# Reading a nanobody interface on a DUF3861 protein, substitution by substitution

The starting design is a 126-residue nanobody set against a largely helical surface of the DUF3861 domain-containing protein from Crenobacter luteus. The structures and the changes in binding described here are all computed, not measured.

Target sequence: MQGHQYRITVAPLGADGLPHGEALAFDAPCHDDMLAVAARLKTAALFDDDTTTRLAVGLKLFGEVLIEQRAHPLFAPLAGGAFADFMRGLKTAARTASND

Starting nanobody: QVQLVESGGGLVQAGGSLRLSCAASGRTISNYDMGWFRQAQGKEREFVATIDWDGRITYYTNSVKGRFTISRDDATNTVYLQMNSLKPEDTAIYYCAARDPYRLSNSEEPEAYDYWGQGTQVTVSS

Co-folded model of the target and the binder:
Amino acid sequence: MQGHQYRITVAPLGADGLPHGEALAFDAPCHDDMLAVAARLKTAALFDDDTTTRLAVGLKLFGEVLIEQRAHPLFAPLAGGAFADFMRGLKTAARTASND
Amino acid sequence: QVQLVESGGGLVQAGGSLRLSCAASGRTISNYDMGWFRQAQGKEREFVATIDWDGRITYYTNSVKGRFTISRDDATNTVYLQMNSLKPEDTAIYYCAARDPYRLSNSEEPEAYDYWGQGTQVTVSS
Repeated sequence: MQGHQYRITVAPLGADGLPHGEALAFDAPCHDDMLAVAARLKTAALFDDDTTTRLAVGLKLFGEVLIEQRAHPLFAPLAGGAFADFMRGLKTAARTASND
Repeated sequence: QVQLVESGGGLVQAGGSLRLSCAASGRTISNYDMGWFRQAQGKEREFVATIDWDGRITYYTNSVKGRFTISRDDATNTVYLQMNSLKPEDTAIYYCAARDPYRLSNSEEPEAYDYWGQGTQVTVSS
């Protein structure tokens, strides 16, 4: 099956909380349904919703680069290490919350 | 990039045992979460068991808990499913699957897995 595609926009905010300045926009492929991932992680209640949303989006954007570029020497130190343990911890927490 | 080949299926009487093997090639499985799924005729592919990339966490669908055991041997690049106390309702094609541990979708869903084997038939006679 084809994956998912998202348009990501980073829009700077001024002190009044309104958009200010030039935005960065790009399209990002993703193997996972990013919106479903964020919703599922929120059920684990590890953090507040805003923190969890930032975590979910950030992890998927970074993780998709890792999946695509796994052979690149820059990423070799991440294989099988603390980052993989962290990812497992998140998945375990989400599974436990869904089953409860 | 990763090729998965299942073996060990066959015909067995109810109450019997089978051990399925999933031989991986192309890349080592040491960095992949692995899973077993099954599909009975006329039904959707369903989750059976998963084992994470270093083997520390396993998880099973309720209908197989206590009867099936997933394991991995990274030295031989192989994943196993030991199936004991088999029942006619276990009859299905069994598929081995692999996913990158950076995937965050539910490990019980087939769409969470990137690589699939061709399947091996398990038939449990009453």

Numbering runs sequentially along each chain rather than following an antibody scheme. Residues belong to the nanobody unless marked as the target's.

CDR3 stretches from the target's H31/D32 loop to a hydrophobic patch formed by target L66, F83 and M87. CDR2 lies along the helix bearing target D85, R88 and R95, while CDR1 reaches target R70 and K91. This design is the current lead until a variant outranks it.

## 1. S105→H

S105 in CDR3 hydrogen-bonds to target D32 through both backbone and side chain. Histidine ranks worse, and the model cannot place the variant reliably. A bulky ring probably cannot reproduce the close approach of a small hydroxyl.

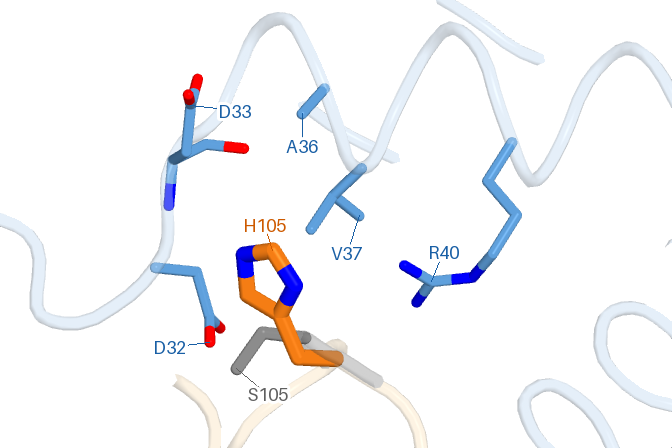
S105→H near target D32, V37 and R40, with the old side chain gray, the new one orange and target residues blue. Only one of the repeated predictions is pictured each time, with dashes for its possible hydrogen bonds; the text counts only contacts that most of the models share.

## 2. R99→Y + S105→V

R99 in CDR3 sits near the like-charged target K91, and S105 bonds to target D32. The pair ranks far worse, with no dependable pose. Valine lacks the hydroxyl that reaches the aspartate, though the tyrosine may also contribute.

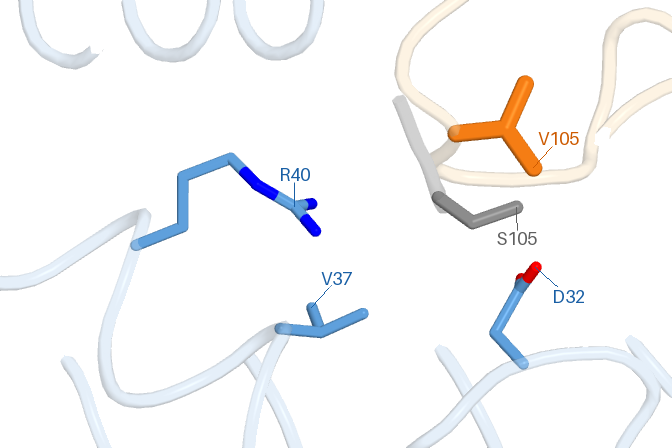
S105→V beside target D32, V37 and R40.

## 3. Y102→E

Y102 in CDR3 rests against target L66, F83 and M87, and hydrogen-bonds to target K60 and the backbone of target L78. The ranking is about the same, so the tyrosine stays. Glutamate keeps the backbone bond to target K60 and lies against target L66 and I67, suggesting that an aromatic ring is not essential here.

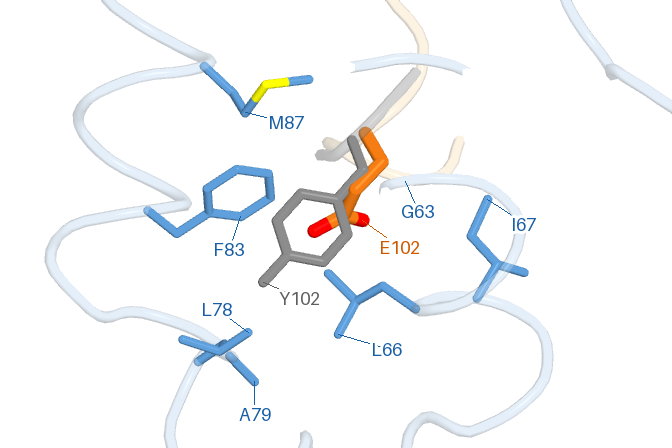
Y102→E among target L66, I67, F83 and M87.

## 4. D54→V + R103→V

D54 in CDR2 forms a salt bridge with target R88, close to target D85. R103 in CDR3 lies along target H31 and D32, bonding to the former's backbone and pairing with the latter's charge. This variant ranks far worse and has no reliable placement. Neither valine can form a salt bridge, but their effects cannot be separated.

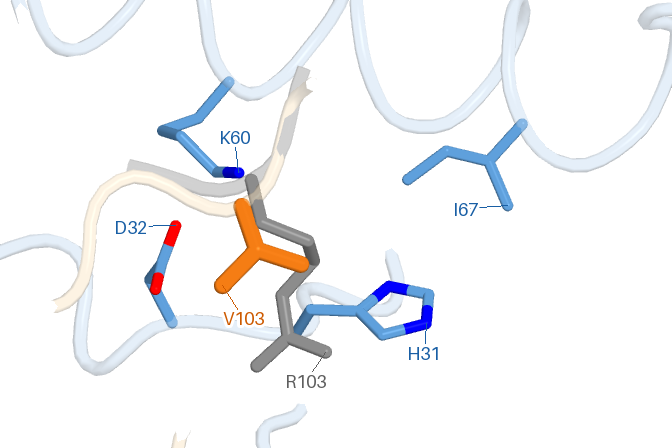
R103→V near target H31, D32 and K60.

## 5. R103→K + N106→D

R103 holds the target's H31/D32 loop, while N106 in CDR3 leans on target R40. The result ranks far worse, and its pose is uncertain. Lysine keeps the charge but lacks arginine's flat, hydrogen-bonding guanidinium group, which may matter. The new aspartate could also be responsible.

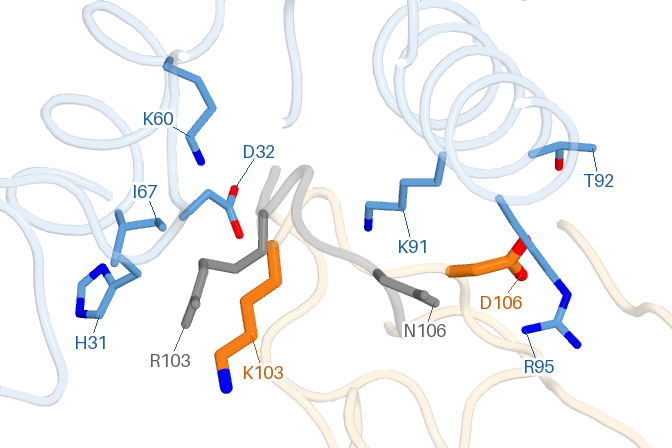
R103→K + N106→D with target H31, D32, K91 and R95.

## 6. P101→I + S107→P

In CDR3, P101 makes a backbone hydrogen bond to target K91, and S107 bonds to target R95. The ranking is essentially unchanged, and neither substitution is kept. Isoleucine preserves the backbone bond, while the new proline gives up target R95 and only grazes target R40. D52 also loses its salt bridge to target R88, so these peripheral links appear dispensable.

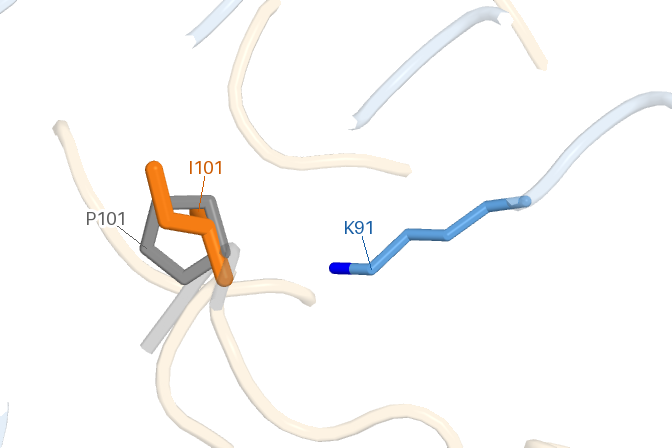
P101→I beside target K91.

## 7. Y59→W + S105→V

Y59 in CDR2 lies against target R95 and hydrogen-bonds to target N99, while S105 bonds to target D32. Together the substitutions rank worse, without a trustworthy pose. Valine at 105 has now featured in two setbacks, which points toward the missing hydroxyl without clearing the tryptophan.

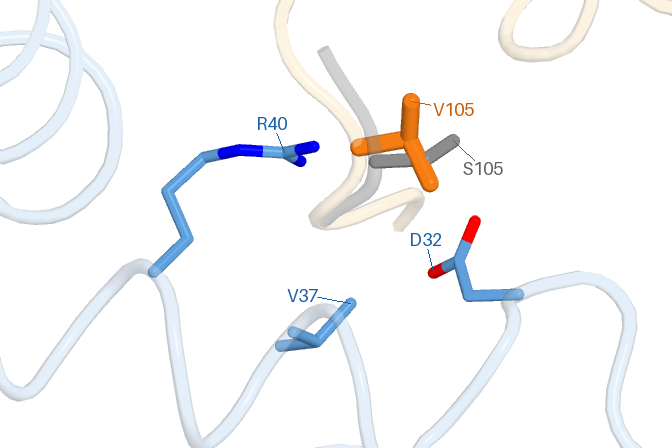
S105→V near target D32, V37 and R40.

## 8. I57→R + N106→T

I57 in CDR2 rests on target R88, and N106 on target R40. This combination ranks worse, and the model settles on no clear arrangement. An arginine could be repelled by target R88, although threonine's part is unknown.

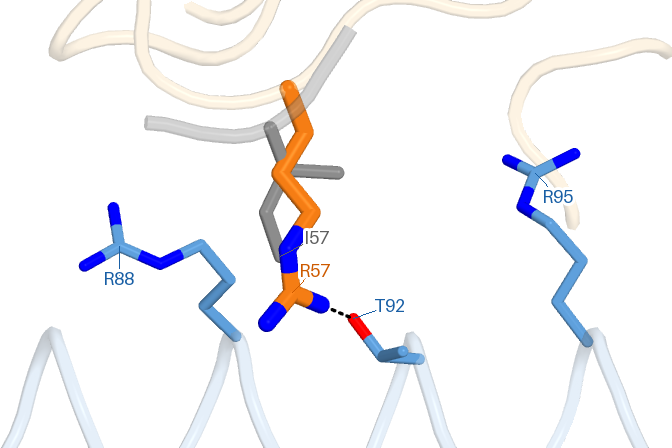
I57→R near target R88, T92 and R95.

## 9. Y32→F + R56→L

Y32 in CDR1 hydrogen-bonds to target R70. R56 in CDR2 forms a salt bridge with target D85 while lying against the like-charged target R88. The variant ranks about level with the current lead, which stays. Phenylalanine has no steady contact, and leucine retains only the packing against target R88. Relief from repulsion may offset the lost polar bonds.

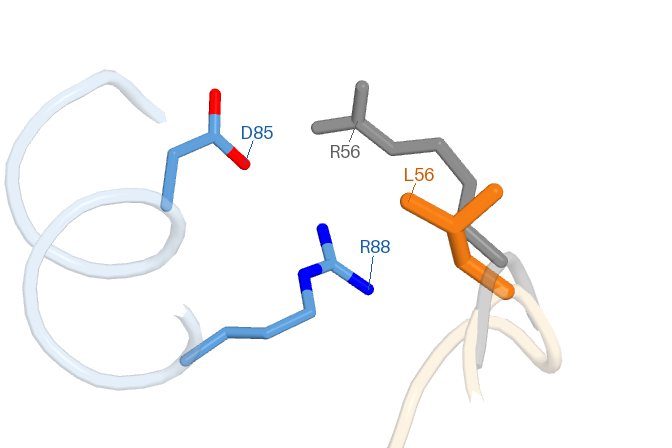
R56→L beside target D85 and R88.

## 10. D52→Q + D100→E

D52 in CDR2 pairs with target R88. D100 in CDR3 touches target I67 and pairs with target R70. The ranking hardly moves, so both aspartates remain. Glutamate preserves the contacts at 100, whereas glutamine merely brushes target R88, K91 and T92. A new salt bridge from E108 to target R95 may compensate.

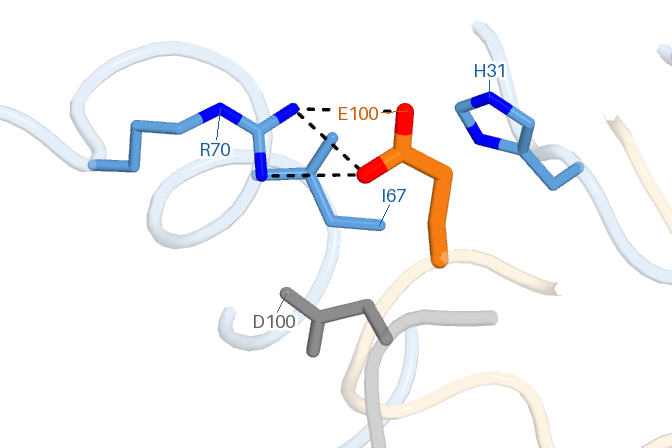
D100→E with target H31, I67 and R70.

## 11. R103→L

R103 supplies a salt bridge, a hydrogen bond and packing to the target's H31/D32 loop. Leucine alone ranks far worse and leaves the pose unresolved. This isolates the position: hydrophobic bulk apparently cannot replace arginine's polar grip, which could also account for variants 4 and 5.

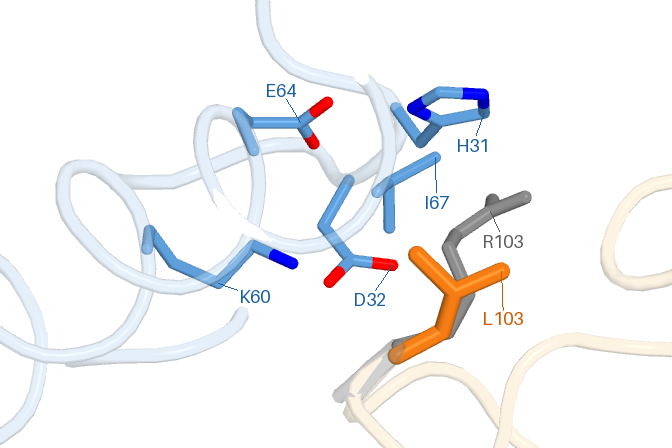
R103→L near target H31, D32, K60 and E64.

## 12. P101→W

P101 contacts the target through its backbone bond to target K91. Tryptophan ranks better and joins the current lead. The bond survives, and the indole settles against target L66, L78, A79, F83 and M87. W53 in CDR2 also gains a hydrogen bond to the backbone of target A79. The large ring probably fills hydrophobic space that neither proline nor isoleucine reached.

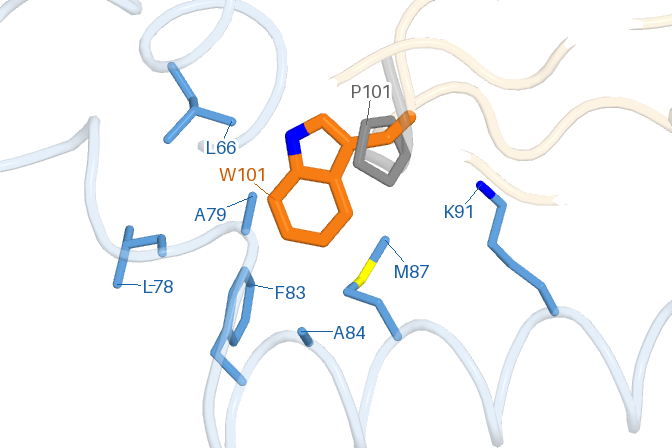
P101→W among target L66, L78, A79, F83 and M87.

## 13. S105→T + N106→L

S105 bonds to target D32, and N106 lies against target R40. Compared with the current lead, now carrying W101, the pair ranks worse. Threonine keeps serine's hydrogen bonds, but leucine turns toward target K91 and R95, and L104 loses its backbone bond to target R40. The loop may be shifted unfavorably by either substitution.

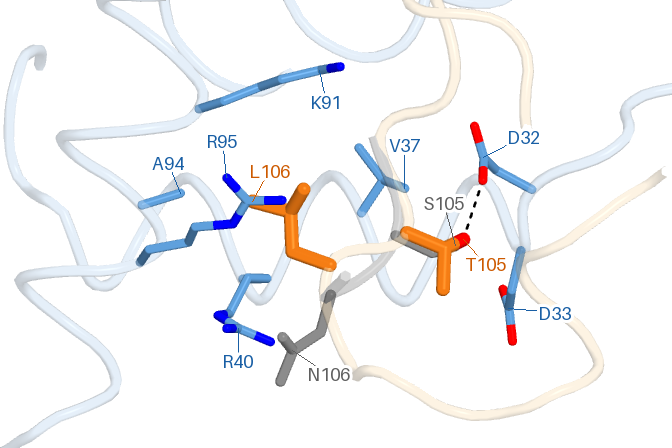
S105→T + N106→L with target D32, R40, K91 and R95.

## 14. D54→Q + Y102→E

D54 pairs with target R88, while Y102, now next to W101, touches only target G63. This variant ranks better, and both substitutions are carried forward.

Glutamine hydrogen-bonds to target R88 and the backbone of target A79. Glutamate makes a salt bridge and a backbone bond to target K60 and lies against target G63 and I67, despite the nearby acidic target D32 and E64. Y102→E made no real difference in variant 3. With W101 covering the hydrophobic patch, position 102 may now be free for a polar role, or the gain may come from Q54.

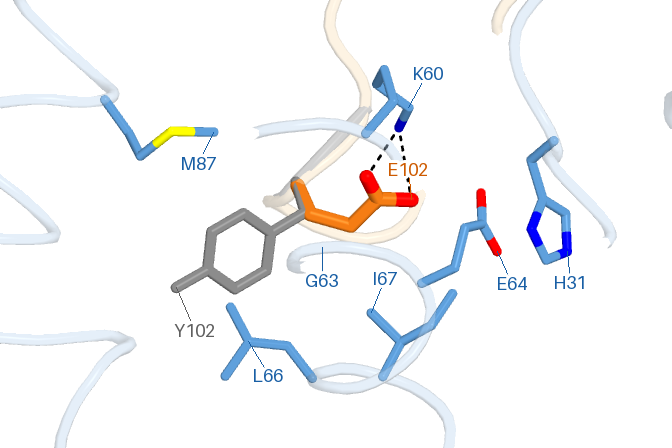
Y102→E near target K60, G63, E64 and I67.

## 15. W53→Q + R103→S

W53 rests against target A84 and R88 and bonds to the backbone of target A79. R103 still grips the target's H31/D32 loop, and its backbone now bonds to target K91. Replacing both ranks far worse, with no convincing pose. Given variant 11, losing the arginine could be enough, so W53's importance remains open.

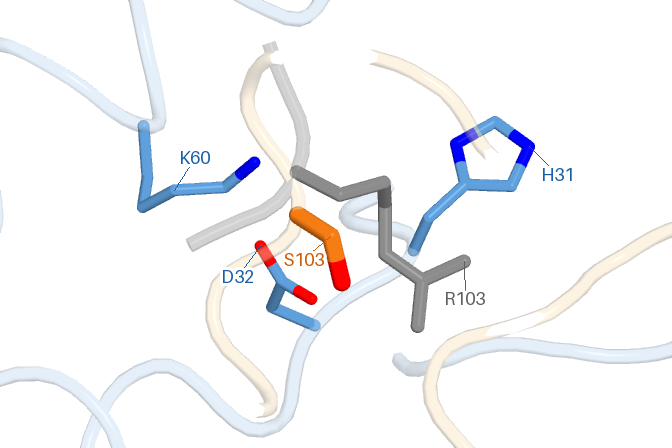
R103→S near target H31, D32 and K60, with the variant laid onto the earlier design's pose.

## 16. W101→Y + E108→Q

W101 covers the hydrophobic patch, and E108 in CDR3 forms a salt bridge with target R95 in the current lead. The variant ranks far worse. Tyrosine still touches target F83 and M87 and bonds to the backbone of target L78, but loses the packing against target L66, L78 and A79. Glutamine trades the salt bridge for a hydrogen bond to target N99. Both the smaller ring and the lost charge are plausible causes.

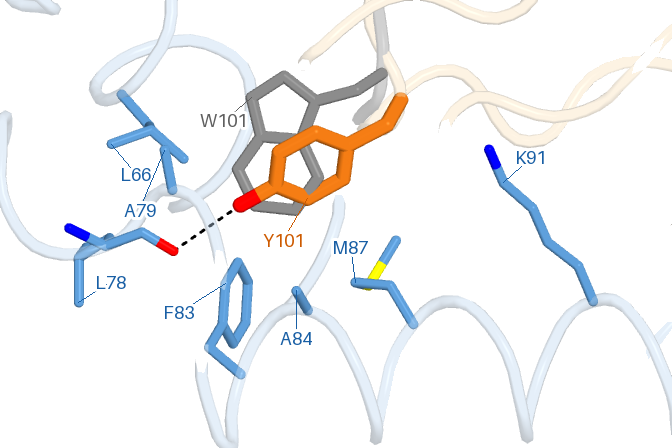
W101→Y among target L66, L78, A79, F83 and M87.

## 17. L104→K

L104 in CDR3 nestles among target V37, L59, K60, M87 and K91, with backbone bonds to target D32 and R40. Lysine ranks far worse, and the model loses confidence in the placement. It probably forces a positive charge into a greasy pocket already flanked by lysines.

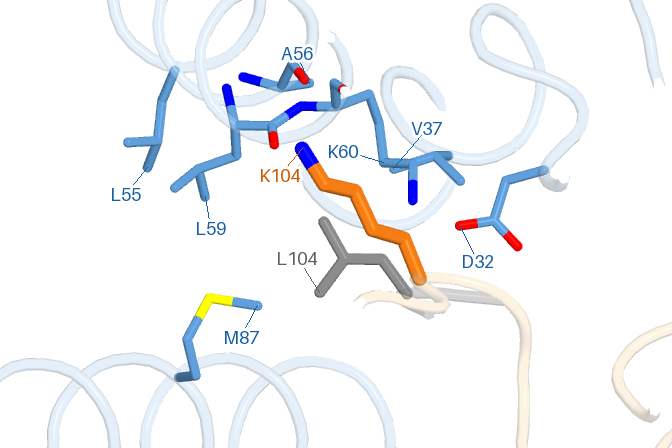
L104→K near target V37, L59, K60 and M87, with the variant laid onto the earlier design's pose.

## 18. D33→E + D100→P

D33 in CDR1 pairs with target K91, while D100 touches target I67 and pairs with target R70. The combination ranks better and becomes the current lead.

Glutamate keeps the salt bridge to target K91. Proline stays against target I67 but gives up target R70, which is now engaged by N31 in CDR1 and by E102. Proline may stiffen CDR3 just ahead of W101, or the longer acid may reach its lysine more comfortably. Neither is tested alone.

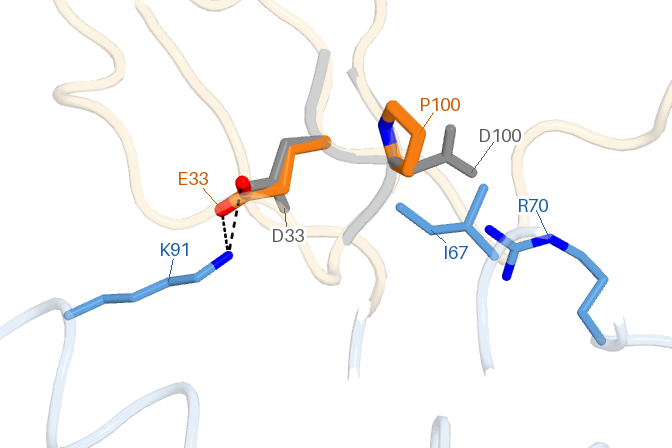
D33→E + D100→P with target I67, R70 and K91.

## What this target asks of a binder

The best design carries D33→E + D54→Q + D100→P + P101→W + Y102→E. It ranks far better than the start, and its predicted interface is confident.

Final nanobody: QVQLVESGGGLVQAGGSLRLSCAASGRTISNYEMGWFRQAQGKEREFVATIDWQGRITYYTNSVKGRFTISRDDATNTVYLQMNSLKPEDTAIYYCAARPWERLSNSEEPEAYDYWGQGTQVTVSS

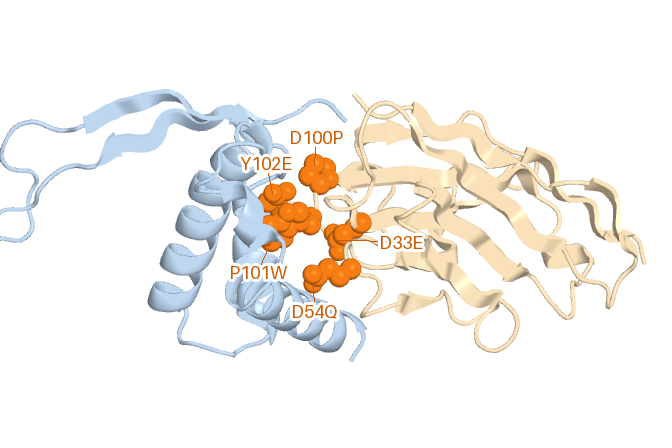
The final complex, with the target pale blue, the nanobody pale orange and side chains that differ from the start as orange spheres.

The predictions favor an interface carried by CDR3, with the clearest evidence at three positions. Position 101 does best with tryptophan, spanning the patch around target L66, F83 and M87. Position 103 wants arginine against target H31 and D32, since every variant replacing it ranks far worse, even the one with lysine. Position 104 suits leucine in the pocket by target V37, L59 and M87. Beside these, a small hydroxyl at 105 is favored for bonding to target D32.

Around that core, the model favors acidic or polar partners for the target's basic residues: E33 for target K91, Q54 for R88, E102 near K60 and R70, and E108 for R95, along with proline at 100 against target I67. Support for these comes from paired substitutions, so it is less certain. Positions 32, 52, 56 and 107 appear tolerant of the changes tried.

The predictions argue against removing R103, burying a positive charge at 104 or putting a bulky ring at 105. More tentatively, they also disfavor shrinking W101 or adding an arginine at 57 beside target R88.